The starting design was a nanobody set against a mostly helical patch of a HEAT repeat domain-containing protein from Aquificota. The target sequence may represent just one domain of that protein.

Target sequence: MDFDDKLILGLKNPITQTRMFVIELIGRRRVEKAVEHLCQLARDSEDTYELVTIFNALHAIGAQGALECMKELADRKNNHILKKHIEQLLG

Starting nanobody: QVQLVESGGGLVRPGGSLRLSCAASGSNFIVPIMGWYRQAPGKQRELVARIFSDGGTDYADSVKGRFTISRDNAKNAVYLQMNSLKPEDTAVYYCNAFVFGDDFAIYWGQGTQVTVSS

This is the structural model for those sequences.
């Protein structure tokens, strides 16, 4: 199990600040295999800071699945801050 | 398991400089993120600067150009060079580390007082 696999497991950590650091590291390291895990976390989350952090990571990874996930969730979340943030990221 | 040992705080006049140091002691861990937060009386704790193990940095807008964060990966140490200090920088400064050993954990130092006063 490599470090990126351990980061993916860290997405389940119950401490919010720990998850935020994990998500940021995933984005910084451009961990493509984490994209579906990030998307599932975003689907389940109502925390605006967590959602913004996830979308920053997905944007940094930049893979096709990440962009599709962001667009789908931008349409499904009733969250003005998140929608504005996504529009700025995607231009 | 991991201990953060801070040093370098003190009293300084406006325009002066201080250098904060913090080291993470222990074994069998890596430290992907280290940084400094501060808390002034009656205010919420805020990020000052953080640095990733690859050298990437983030700074609060209020300190950009005046403060410089650096790290020594071999020592698991982080440093904050604070130049052109202002009374508004007066706060308790806390070392922070995001550590991976058996699992991910966040550690905080005890805090060191920085006072900028004429």

Residues are numbered sequentially along each chain, not by an antibody scheme. All structures and binding effects described here were computed, and however reasonable they look, none was measured.

The nanobody's CDR3 laid Phe98, Phe100, Phe104 and Ile106 over a largely nonpolar target surface formed by Phe3, Lys6, Leu7, Gln17, Thr18, Phe21, Val22 and Leu25. From CDR1, Ile30 met the target's Phe3, Pro32 its Leu25, and Ile33 its Phe21 and Leu25. CDR2 took the charged edge, where Arg50 and Asp54 formed salt bridges with the target's Glu24 and Arg28, respectively, and Phe52 lay against Leu25 and Arg28.

The first mutant changed isoleucine 106 to histidine in CDR3. The isoleucine had rested on the target's Gln17 and Phe21. The predicted effect was strongly negative. His106 reached the same two residues, so the contacts alone did not explain the loss. A polar ring was probably a poorer neighbor for Phe21 than a branched hydrocarbon.

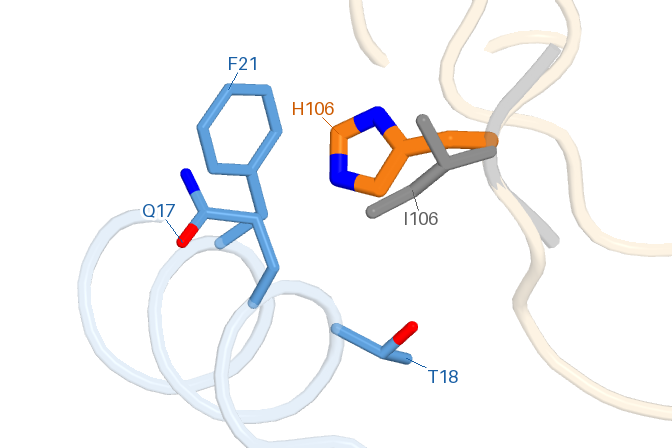
Isoleucine 106 to histidine, with the old side chain in gray, the new one in orange, and the target's Gln17, Thr18 and Phe21 in blue. Each close-up shows one of several predicted models, with close polar atoms joined by dashes; the text goes by what most predictions agree on, which may be fewer bonds.

Next, phenylalanine 104 was changed to isoleucine. Its ring had sat among the target's Phe3, Lys6, Leu7 and Val22. The calculation heavily disfavored the substitution. Ile104 only grazed Lys6, Gly10, Asn13, Thr18 and Val22, and no longer met Phe3 or Leu7. Although still hydrophobic, it was apparently too short to fill the space.

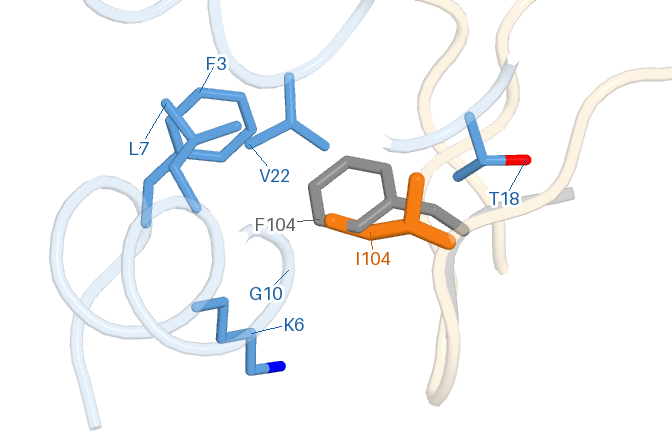
Phenylalanine 104 to isoleucine, shown with the target's Phe3, Lys6, Leu7, Gly10, Thr18 and Val22.

Another mutant replaced the same ring, with the same target neighbors, by changing phenylalanine 104 to leucine. This gave a large predicted loss. Leu104 brushed Lys6, Gly10, Asn13 and Val22, and a new contact between the binder's Pro32 and the target's Phe3 did not compensate. Moving the branch point had not helped, which suggested that the site needed the size and flat shape of a ring.

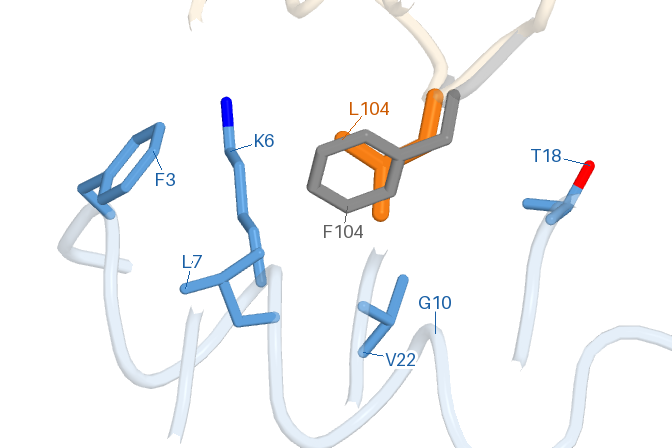
Phenylalanine 104 to leucine, among the target's Phe3, Lys6, Leu7, Gly10, Thr18 and Val22.

In CDR2, glycine 56, which had only a glancing contact with the target's Arg28, was changed to alanine. The substitution was predicted to be deleterious. Ala56 came no more firmly against Arg28, and the salt bridge from the binder's Asp54 to that arginine disappeared. Glycine allows backbone angles that other residues resist, so the methyl group may have strained the loop while adding little contact.

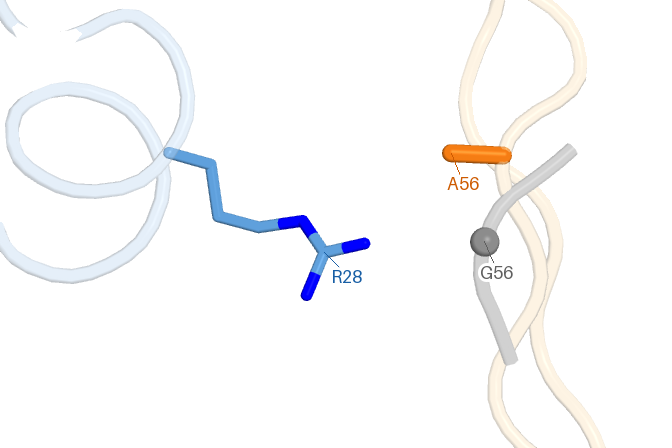
Glycine 56 to alanine, beside the target's Arg28.

Phenylalanine 98 to tyrosine added a hydroxyl to a CDR3 ring that lay against the target's Thr18, Phe21, Val22 and Leu25. The predicted effect was sharply negative. The mutant could not be placed on the target with confidence, so its contacts were unknown. In the original pose, the hydroxyl would plausibly have been crowded into a nonpolar site without a good hydrogen-bond partner.

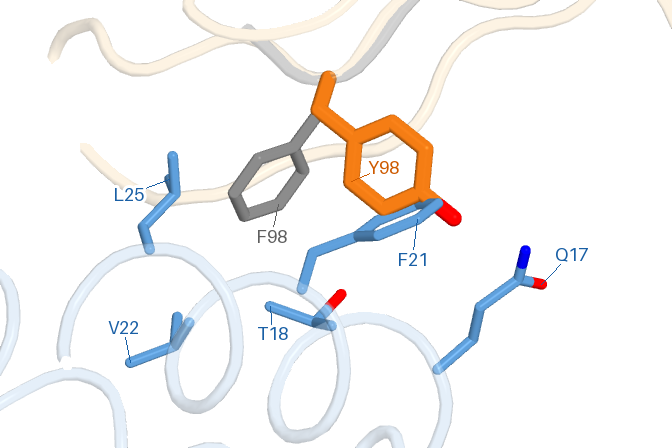
Phenylalanine 98 to tyrosine, with the mutant laid onto the earlier design's pose beside the target's Gln17, Thr18, Phe21, Val22 and Leu25.

Glycine 56 to methionine put a long, flexible side chain where the glycine had skimmed the target's Arg28. The calculation disfavored it. Met56 also made only light contact with Arg28. As with alanine, the loop may have given up the freedom of glycine and received little packing in return.

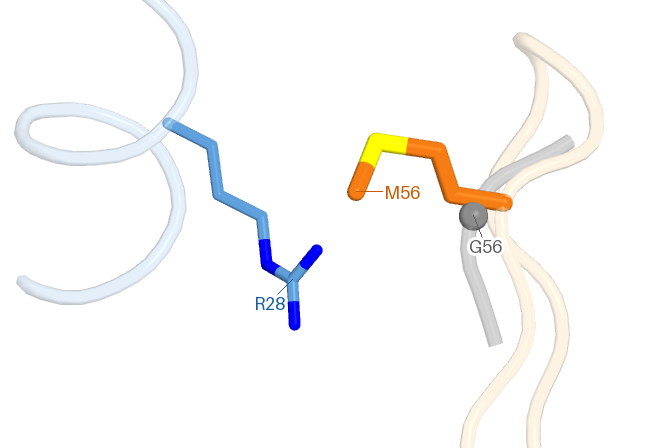
Glycine 56 to methionine, with the target's Arg28.

In CDR1, proline 32 was changed to leucine. The proline had leaned on the target's Leu25. The result was a predicted gain, and this mutant became the best design so far. Leu32 kept the contact with Leu25 and also reached Phe3, while the binder's Ile30 lost its own contact with Phe3. The longer side chain probably helped by spanning two hydrophobic residues of the target.

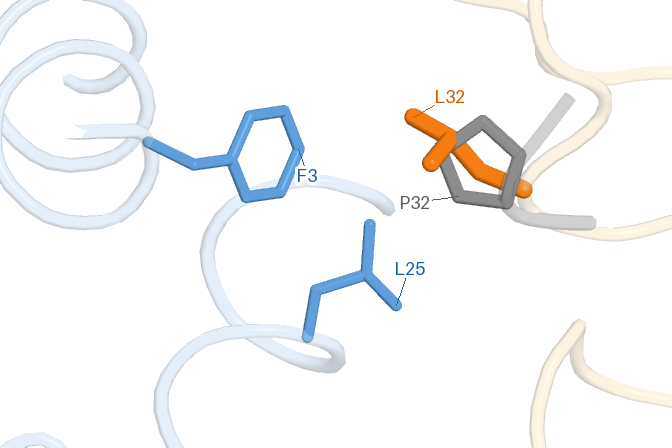
Proline 32 to leucine, shown with the target's Phe3 and Leu25.

With Leu32 carried forward, phenylalanine 52 was changed to arginine. The ring had covered the target's Leu25 and Arg28. This was predicted to be highly deleterious, and no reliable bound arrangement emerged. Although the target's Glu24 was nearby, the substitution likely removed nonpolar cover from Leu25 and brought a positive charge close to Arg28.

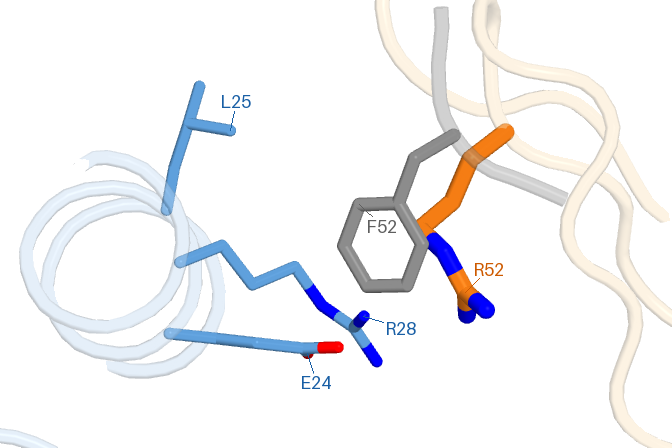
Phenylalanine 52 to arginine, near the target's Glu24, Leu25 and Arg28.

A double mutant combined phenylalanine 52 to tyrosine with serine 53 to isoleucine. Phe52 had touched the target's Leu25 and Arg28, whereas Ser53 had no consistent target contact. The pair was predicted to be neutral and was not kept. Tyr52 stayed against Arg28 but no longer packed against Leu25, and Ile53 found no steady partner. Keeping an aromatic ring at 52 seemed tolerable, though the two effects could not be separated.

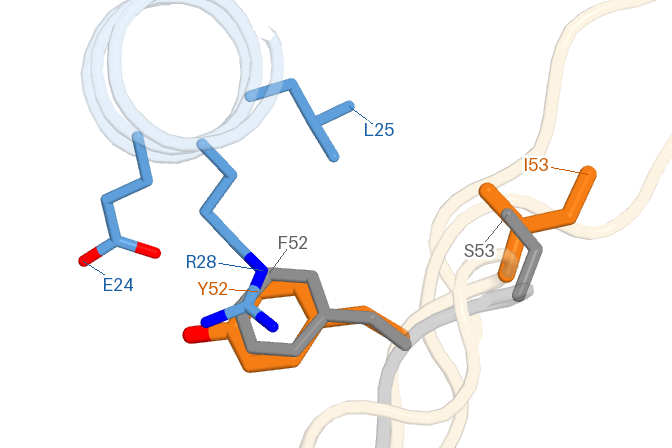
Phenylalanine 52 to tyrosine and serine 53 to isoleucine, with the target's Glu24, Leu25 and Arg28.

Phenylalanine 104 to leucine was then made in the Leu32 design, where the ring contacted the target's Phe3, Lys6, Leu7, Gly10 and Val22. A large loss was again predicted. Leu104 retained only faint contact with Lys6 and Val22. Having Leu32 on the target's Phe3 evidently did not relieve the need for a ring at 104.

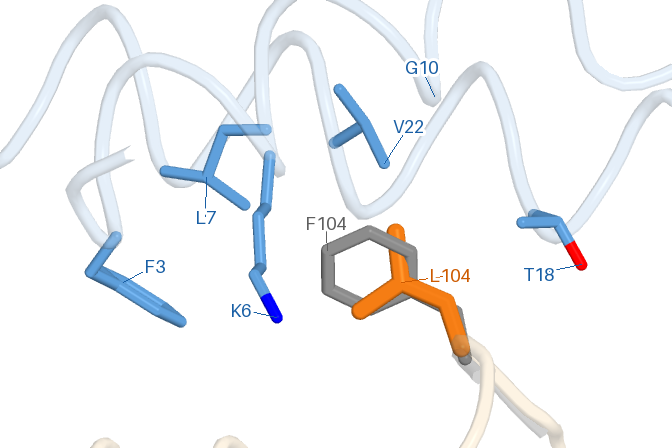
Phenylalanine 104 to leucine in the Leu32 design, with the target's Phe3, Lys6, Leu7, Gly10, Thr18 and Val22.

Phenylalanine 98 to tyrosine was also repeated in this background, in which Phe98 lay on the target's Thr18, Phe21 and Leu25. It was strongly disfavored by the calculation. Once more the binder's placement was uncertain, consistent with a site that had little tolerance for an added polar group.

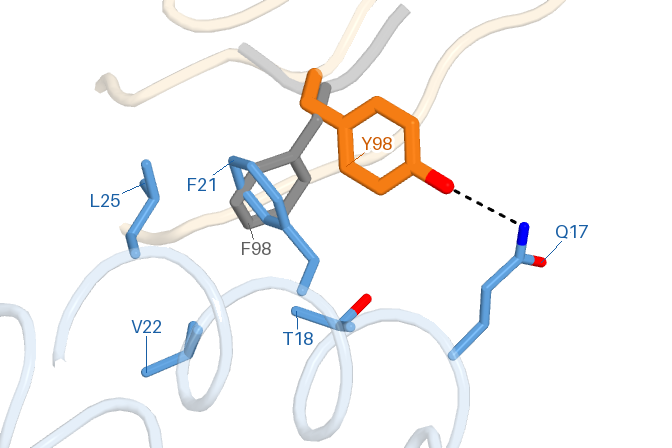
Phenylalanine 98 to tyrosine in the Leu32 design, with the target's Gln17, Thr18, Phe21, Val22 and Leu25.

The next mutant paired serine 53 to isoleucine with glycine 56 to tyrosine. The serine had made no lasting contact with the target, and the glycine had just reached Arg28. Together the substitutions were predicted to be beneficial, and both joined Leu32 in the best design so far. Tyr56 packed against Arg28, while Ile53 still lacked a steady contact. An aromatic face can lie along an arginine and attract its positive charge, which might have offered what alanine and methionine had not. An indirect contribution from Ile53 remained possible, so neither substitution could be credited alone.

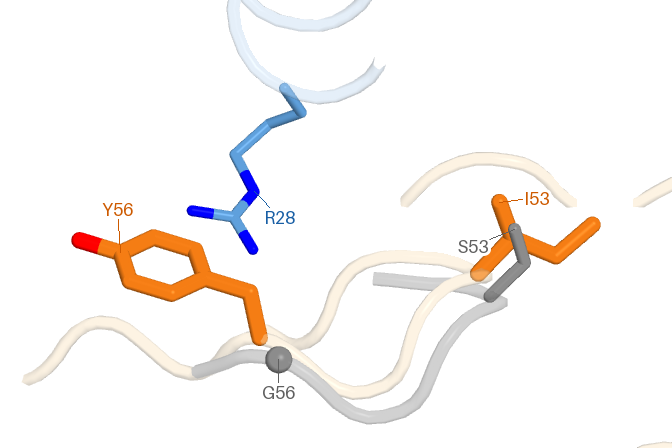
Glycine 56 to tyrosine and serine 53 to isoleucine, shown with the target's Arg28.

Phenylalanine 98, here touching the target's Thr18, Phe21, Val22 and Leu25, was changed to isoleucine. The calculation returned a large predicted loss, with no dependable model of the complex. Both a smaller aliphatic side chain and a more polar ring had now fared badly, suggesting that this site was closely matched to phenylalanine in shape and chemistry.

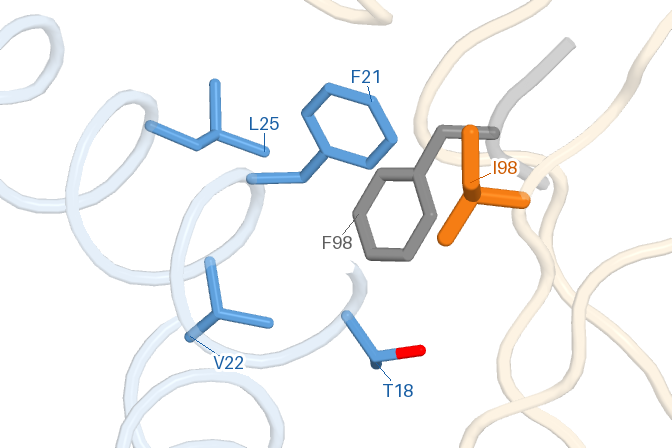
Phenylalanine 98 to isoleucine, with the target's Thr18, Phe21, Val22 and Leu25.

Asparagine 96 to phenylalanine altered a residue at the base of CDR3 that had lightly touched the target's Gln17 and Phe21. The predicted effect was positive, and Phe96 was added to the best design so far. The new ring packed against Phe21, while the binder's Ile33 lost contact with Leu25 and its Phe98 with Val22. Aromatic packing in place of a marginal polar contact apparently outweighed those losses.

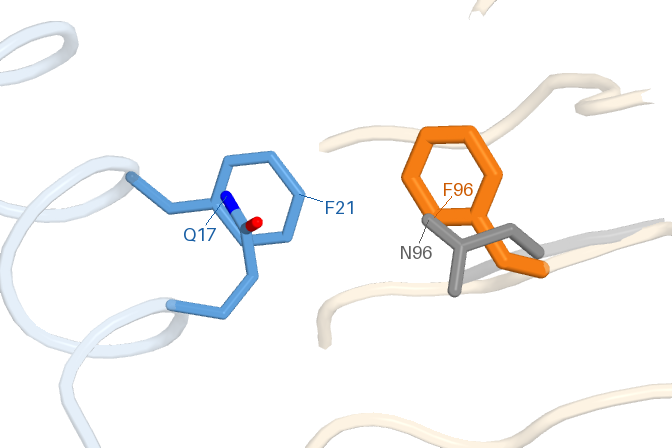
Asparagine 96 to phenylalanine, beside the target's Gln17 and Phe21.

In that design, tyrosine 56, which lay against the target's Arg28, was changed to asparagine. The calculation disfavored this mutant. Asn56 only skimmed Arg28, and the arginine switched its salt bridge from the binder's Asp54 to Asp58. The replacement bridge seemingly did not make up for the missing ring.

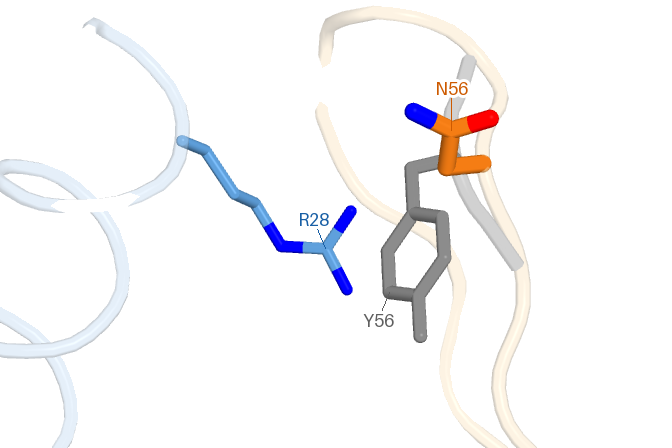
Tyrosine 56 to asparagine, with the target's Arg28.

Tyrosine 56 to valine exchanged the same ring on the target's Arg28 for a small, branched side chain. The substitution was predicted to be severely deleterious. Val56 still packed against Arg28, so simple contact did not account for the result. Valine has no aromatic face, and its branching next to the backbone may have been especially awkward at a site that originally held glycine.

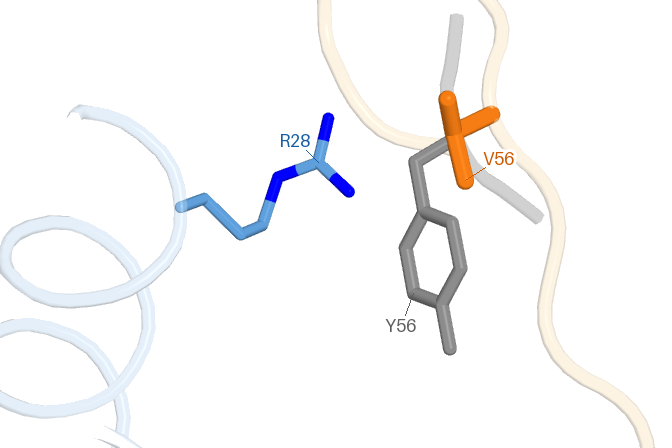
Tyrosine 56 to valine, next to the target's Arg28.

Tyrosine 56 to glycine was combined with phenylalanine 100 to tyrosine. Tyr56 had rested on the target's Arg28, and Phe100 on Phe3 and Lys6. The predicted effect was negligible, and the pair was not adopted. Gly56 returned to a glancing contact with Arg28, and Tyr100 kept both neighbors of the phenylalanine. Either Tyr100 offset the loss of the ring at 56, or glycine served about as well as tyrosine in this background, and the double mutant could not distinguish the two.

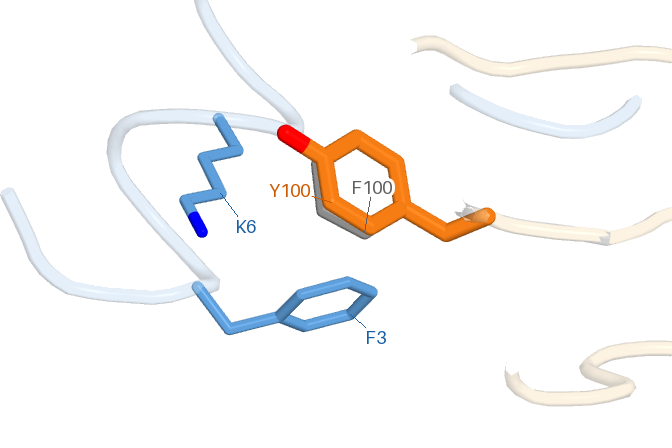
Phenylalanine 100 to tyrosine, with the target's Phe3 and Lys6.

The best design overall carried proline 32 to leucine, serine 53 to isoleucine, glycine 56 to tyrosine and asparagine 96 to phenylalanine. It showed a large predicted gain over the starting nanobody, and its interface was modelled with confidence.

Final nanobody: QVQLVESGGGLVRPGGSLRLSCAASGSNFIVLIMGWYRQAPGKQRELVARIFIDGYTDYADSVKGRFTISRDNAKNAVYLQMNSLKPEDTAVYYCFAFVFGDDFAIYWGQGTQVTVSS

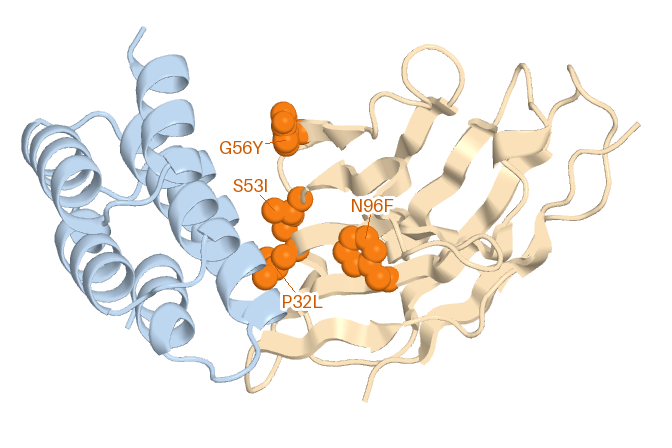
The whole final complex, with the target in pale blue, the binder in pale orange, and side chains that differ from the start as orange spheres.

Taken together, the predictions favored broad hydrophobic cover of the target's helical face. The binder's Phe98, over Thr18, Phe21 and Leu25, and its Phe104, among Phe3, Lys6, Leu7, Gly10 and Val22, appeared to anchor the interface. Around them, the calculation preferred leucine at 32 to span the target's Phe3 and Leu25, and phenylalanine at 96 and isoleucine at 106 against its Phe21. An aromatic ring at 100 stayed on Phe3 and Lys6.

At the charged edge, the favored design kept Arg50 and Asp54 paired with the target's Glu24 and Arg28, though neither binder residue was itself varied. The predictions supported an aromatic ring at 52 and tyrosine, or possibly glycine, at 56 beside Arg28, while the role of Ile53 stayed unresolved. They argued against aliphatic replacements at 98 or 104, a hydroxyl at 98, histidine at 106, arginine at 52, and alanine, methionine, asparagine or valine at 56.